# Editing a nanobody against D-alanine–poly(phosphoribitol) ligase subunit 2

The target, bacterial D-alanine–poly(phosphoribitol) ligase subunit 2: METLLKILAELRPDVDFEENKELVDSGELDSFDIVSLVGELCEAYEIQIGAEDIIPENFNSVEAIMALVKRLQED

The starting binder, a 119-residue nanobody: QVQLQESGGGLVQAGGSLRLSCAASGTDIFLFDVGWYRQAPGKQREWVAGIDIFGKAKYADFVKGRFTISRDNAKNTVFLQMNSLKPEDTAVYYCNRYRPHHLSAFGPWGKGTQVTVSS

The site was a largely nonpolar patch, running from the target's helical S31, F32, I34 and V35 across to G50, A51 and I54–P56. The nanobody approached it with all three CDR loops. Residues are numbered sequentially along each chain, not by an antibody scheme.

All structures and binding effects here were computed, and none was measured in a laboratory. Each variant was made from, and compared with, the best design up to that point, called the working design.

## L31Y

Binder L31, in CDR1, packed against target V35 and was changed to tyrosine. The predicted outcome for binding was a decline. The variant had no reliable pose, so perhaps the larger ring could not be accommodated in this background. Leucine stayed.

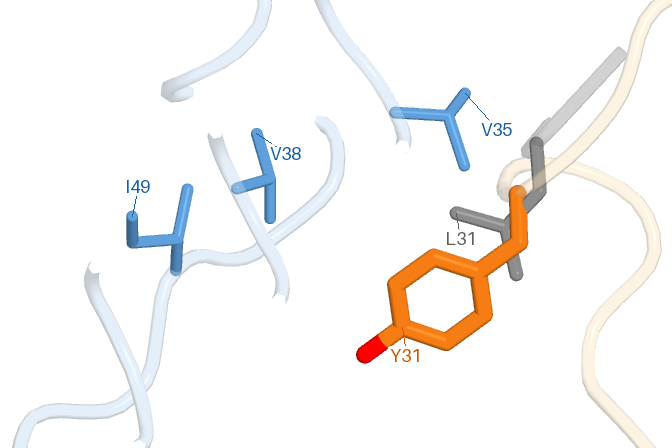
L31Y beside target V35, V38 and I49, with the old side chain gray, the new one orange and target residues blue. Only one of the repeated predictions is pictured each time, with dashes for its possible hydrogen bonds; a bond that most other predictions lack is treated as absent in the text.

## D52E

Binder D52, in CDR2, had no consistent contact with the target. Introducing D52E gave an improvement in predicted binding. The glutamate packed against target S31, the backbone of binder I53 gained a hydrogen bond to that serine, and binder F54 reached target F59. An extra methylene probably let the side chain span the gap and helped seat the loop. E52 joined the working design.

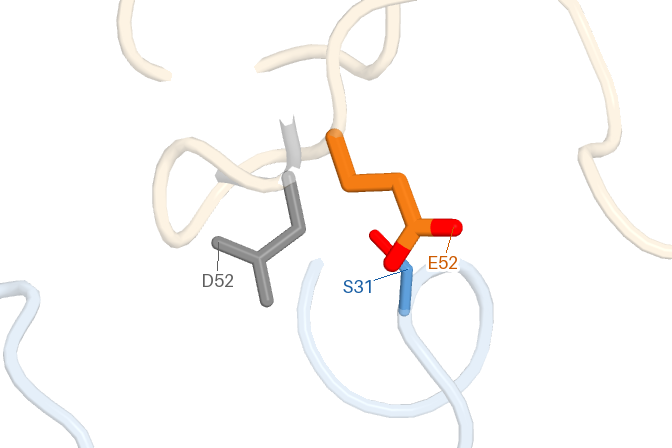
D52E with target S31.

## F32Y

Binder F32, in CDR1, only grazed target V35. With F32Y, the computed verdict was weaker binding. The tyrosine made no lasting contact, and binder I53 lost its backbone hydrogen bond to target S31. The added hydroxyl may have disturbed how the loops sat together, and the edit was dropped.

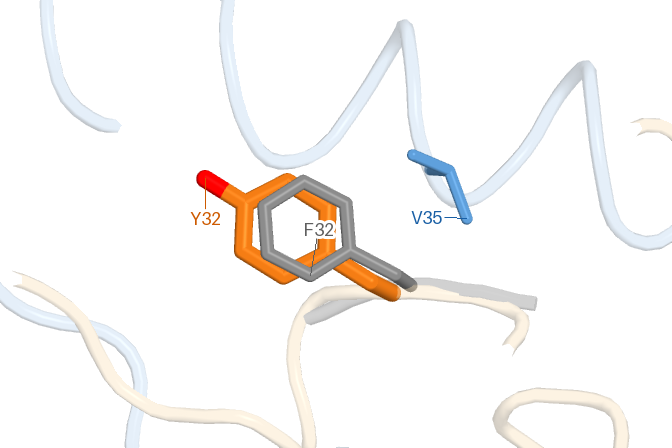
F32Y with target V35.

## I53N

Binder I53, in CDR2, lay against target S31, I34, V35 and I54, with its backbone bonded to S31. The I53N change seemed to hurt predicted binding badly. No convincing pose emerged. A short polar amide is presumably a poor substitute for a branched hydrocarbon among these aliphatic side chains. Isoleucine was kept.

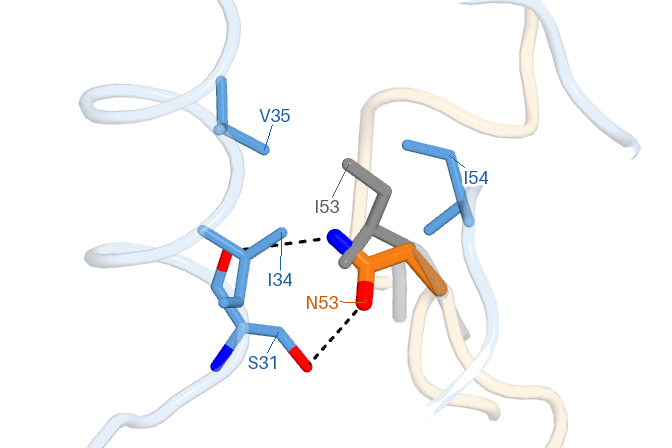
I53N with target S31, I34, V35 and I54.

## I53Q

Introduced at the same isoleucine, between target S31, I34, V35 and I54, I53Q gave a predicted affinity that was severely compromised. Again the binder could not be placed with confidence. Extra length did not rescue the amide, which suggests that polarity was a problem for both variants. This edit was also discarded.

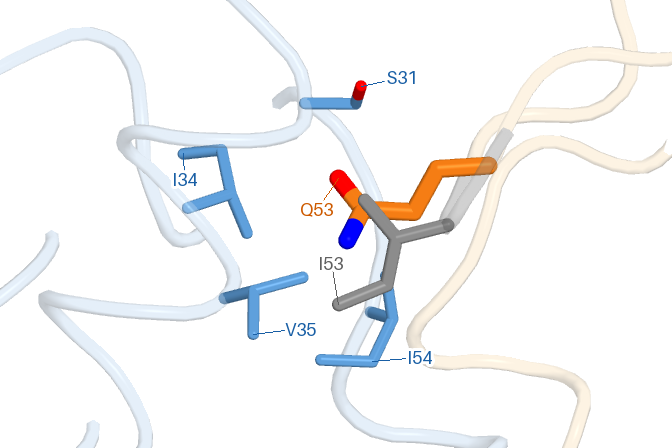
I53Q with target S31, I34, V35 and I54.

## S104L

Binder S104, in CDR3, made no persistent contact with the target and was changed to leucine. The predicted outcome was an improvement. The leucine made no persistent contact either, so the interface does not explain the gain. L104 was carried forward.

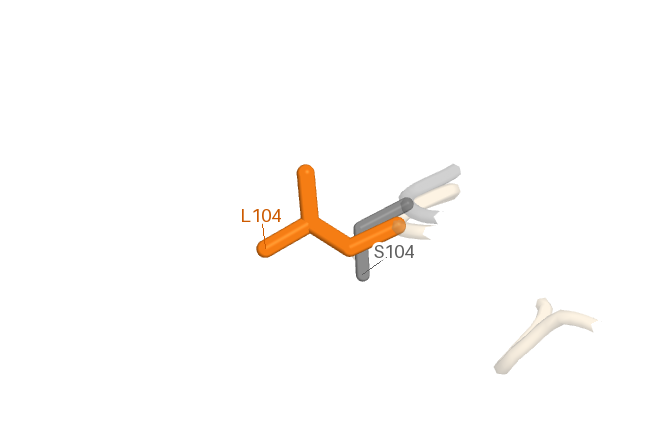
S104L, with no target residue near enough to be drawn.

## P100G

Binder P100, in CDR3, brushed target S31. Introducing P100G brought a steep decline in predicted binding. The glycine just touched target F32, while binder F106 lost its packing on that ring and binder I53 lost its hydrogen bond to target S31. Proline restricts the backbone and glycine frees it, so the proline was probably holding CDR3 in shape. It was retained.

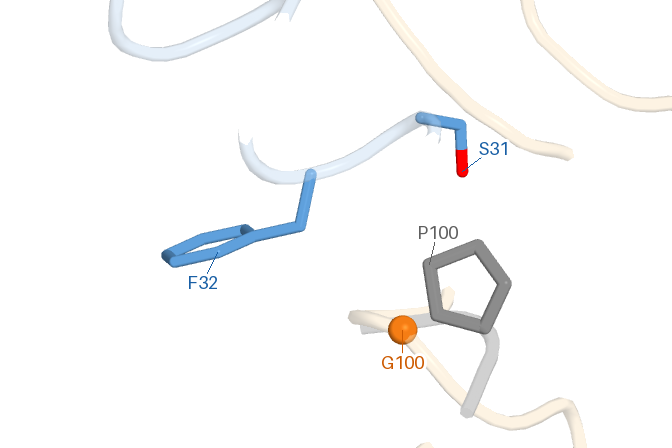
P100G with target S31 and F32.

## D33I

Binder D33, in CDR1, sat against target S31 and hydrogen-bonded to it. The computed verdict on D33I was much weaker binding. The isoleucine packed on target S31, F32 and V35 but could not form the side-chain bond. Binder E52 picked up a hydrogen bond to the serine, and the I53 backbone lost its own. Broader nonpolar contact apparently could not replace a well-placed polar partner, and D33 stayed.

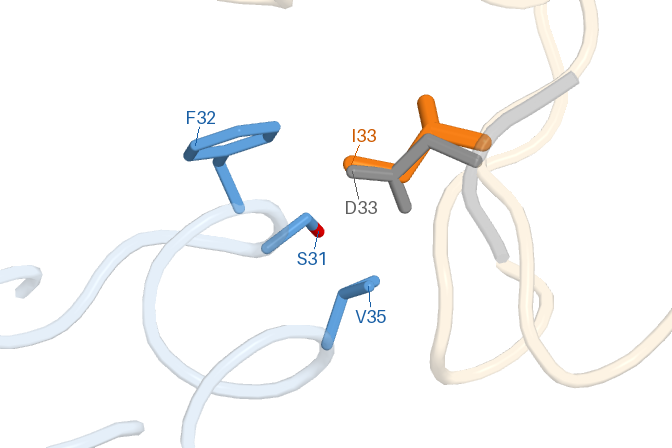
D33I with target S31, F32 and V35.

## F32Y with L104 present

Binder F32, still only glancing off target V35, was again replaced by tyrosine. The change seemed to hurt predicted binding severely. The tyrosine had no regular contact, binder E52 came away from target S31, and binder I53 lost both its bond to that serine and its packing on target V35. Both F32Y variants thus loosened CDR2, suggesting that the phenylalanine supported its neighbours. It was kept.

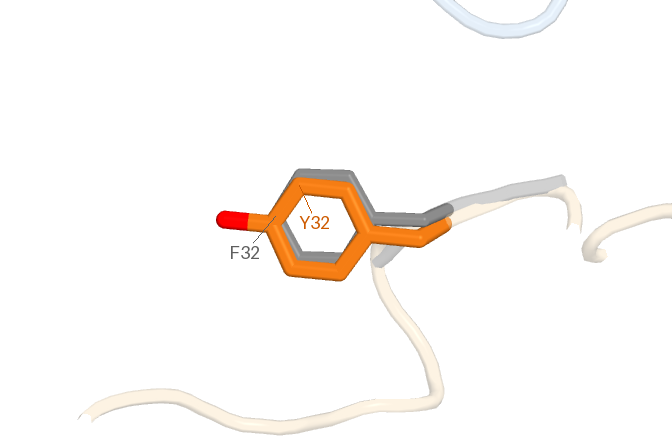
F32Y, with the old binder laid onto the new pose and no target residue near enough to be drawn.

## F30L

Binder F30, in CDR1, rested on target G50, A51 and I54. Introduced here, F30L gave a greatly reduced predicted affinity, and no dependable pose was found. Glycine and alanine leave a shallow surface that a flat ring can cover, and leucine probably covered too little of it. F30 remained.

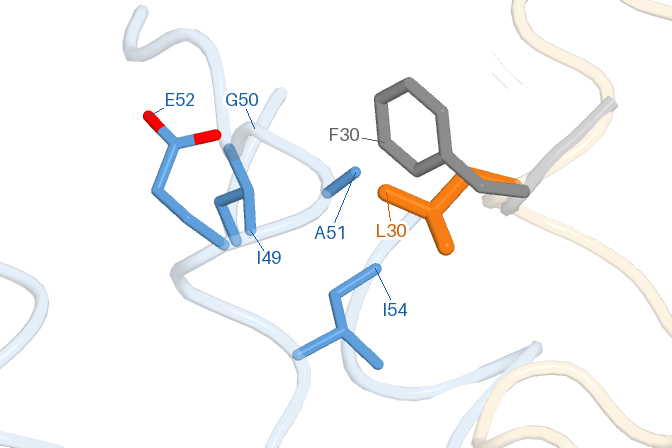
F30L laid onto the earlier design's pose, with target I49, G50, A51, E52 and I54.

## L31Y with E52 and L104 present

Binder L31 now made light contact with target V35, V38, I49 and I54, and was again changed to tyrosine. The predicted outcome was an improvement. The ring packed on target V38 and I54, and the residue hydrogen-bonded to the backbone of target I49. Tyrosine suits a spot where nonpolar surface borders an available backbone group.

The same edit had fared worse in the starting design. D52E and S104L may have settled the binder so that the ring could fit, though no variant separated their roles in this. Y31 entered the working design.

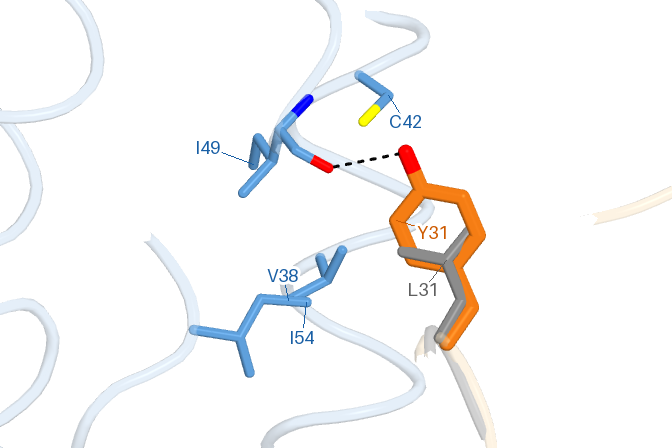
L31Y with target V38, C42, I49 and I54.

## F54V

Binder F54, in CDR2, nestled among target V24, I34, I54, I55, P56 and F59. Introducing F54V produced a large decline in predicted binding and left no credible pose. Valine is nonpolar too, but was probably far too small to fill this hydrophobic pocket. The phenylalanine stayed.

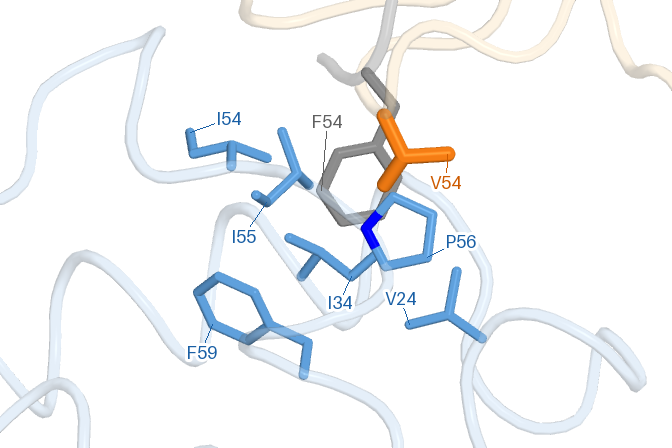
F54V with target V24, I34, I54, I55, P56 and F59.

## I53M

Binder I53 now packed on target I34, V35 and I54, its backbone still bonded to target S31. The computed verdict on I53M was weaker binding. Methionine packed on target S31, I34 and I54, but the pose shifted. Binder F30 left target G50, and binder Y31 traded target V38 for V35 and lost its bond to target I49. Binder D33 gained a backbone hydrogen bond to target S31 but came close to the like charge of target D30.

Taken with the amide variants, this suggests that the position needed isoleucine's compact, branched shape as well as its nonpolar character. I53 was retained.

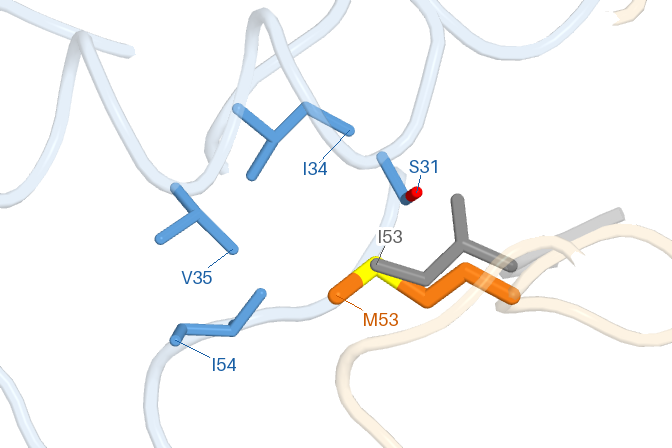
I53M, with the old binder laid onto the new pose, beside target S31, I34, V35 and I54.

## R99Y

Binder R99, in CDR3, lay against target F32. The R99Y change seemed to hurt predicted binding. Tyrosine packed on the same ring, and binder I53 added contact with target S31, so the contacts do not account for the loss. A cation–π attraction from arginine is one possible explanation. R99 stayed.

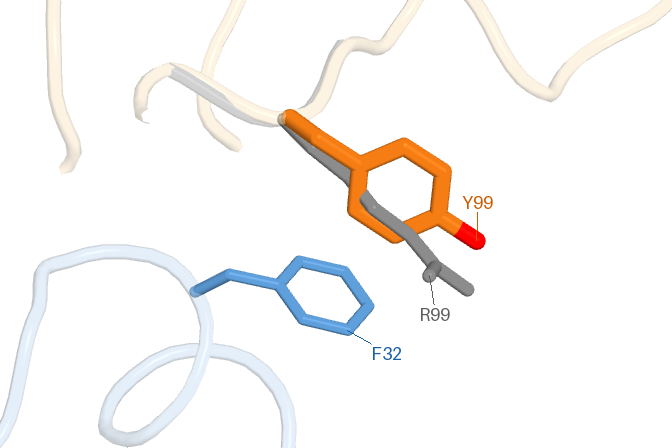
R99Y with target F32.

## D28P

Binder D28, in CDR1, had no stable contact with the target. Introduced here, D28P gave an improved predicted affinity. The proline had no stable contact either, but binder Y31 reached target C42 and framework N73 packed on target A51. Proline may have stiffened CDR1, or removing a negative charge may have helped against this acidic target. Binder I53 lost its backbone bond to target S31, so that bond was apparently dispensable. P28 was carried forward.

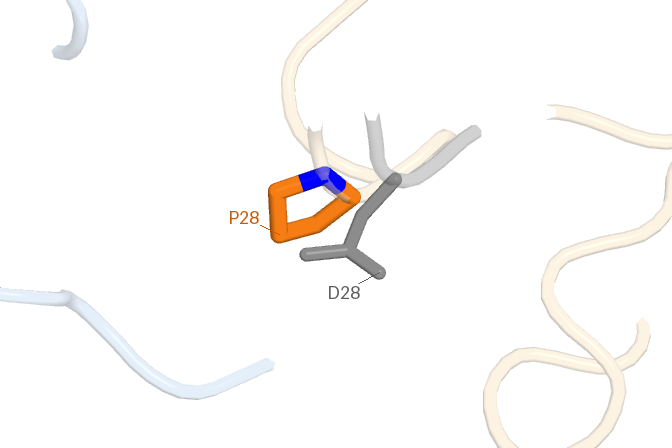
D28P, with no target residue near enough to be drawn.

## E52D

Binder E52, which packed against target S31, was changed back to aspartate. The predicted outcome was a sharp decline, with no trustworthy pose. Since the charge was unchanged, this again pointed to the reach of the longer side chain. E52 was kept.

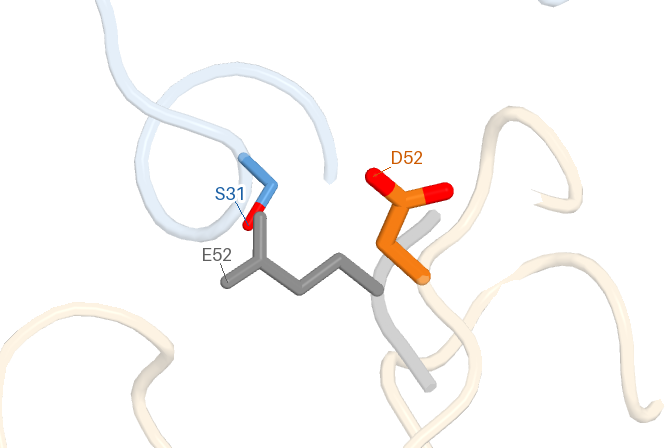
E52D with target S31.

## What this target wants from a binder

The best design carried D28P, L31Y, D52E and S104L. It was predicted to bind far better than the start, with a confidently modelled interface.

Its sequence: QVQLQESGGGLVQAGGSLRLSCAASGTPIFYFDVGWYRQAPGKQREWVAGIEIFGKAKYADFVKGRFTISRDNAKNTVFLQMNSLKPEDTAVYYCNRYRPHHLLAFGPWGKGTQVTVSS

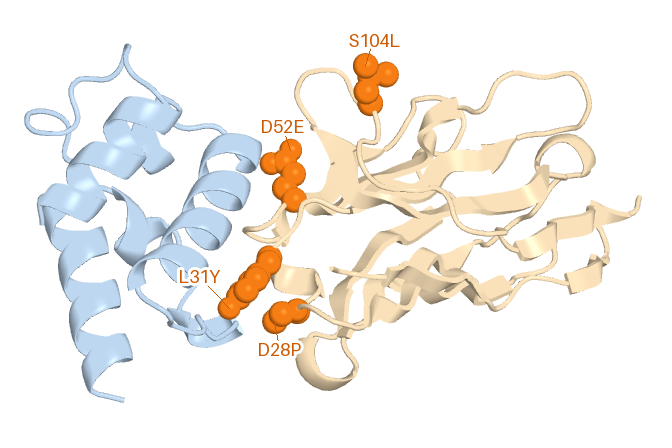
The whole final complex, with the target pale blue, the binder pale orange and side chains that differ from the start as orange spheres.

The predictions favor a closely fitted nonpolar core. Binder F54 filled the pocket between target V24, I34, I54–P56 and F59, binder I53 sat against target I34, V35 and I54, and binder F30 covered target G50 and A51. Tyrosine at binder position 31 added packing around target V38 and C42 and a bond to the target's I49 backbone, but was favored only once E52 and L104 were present.

Beside that core, the predictions favor binder D33 as a hydrogen-bond partner for target S31, with the longer E52 alongside. Binder R99 and F106 met target F32, although F106 was never varied. They also favor binder P28, F32, P100 and L104, which touched the target little or not at all and may act through loop shape.

In the binder, the predictions argue against shrinking the rings at 30 and 54, putting amides or methionine at 53, shortening E52, or trading D33 for a hydrophobic side chain. They likewise disfavor glycine at 100 and tyrosine at 32 or 99.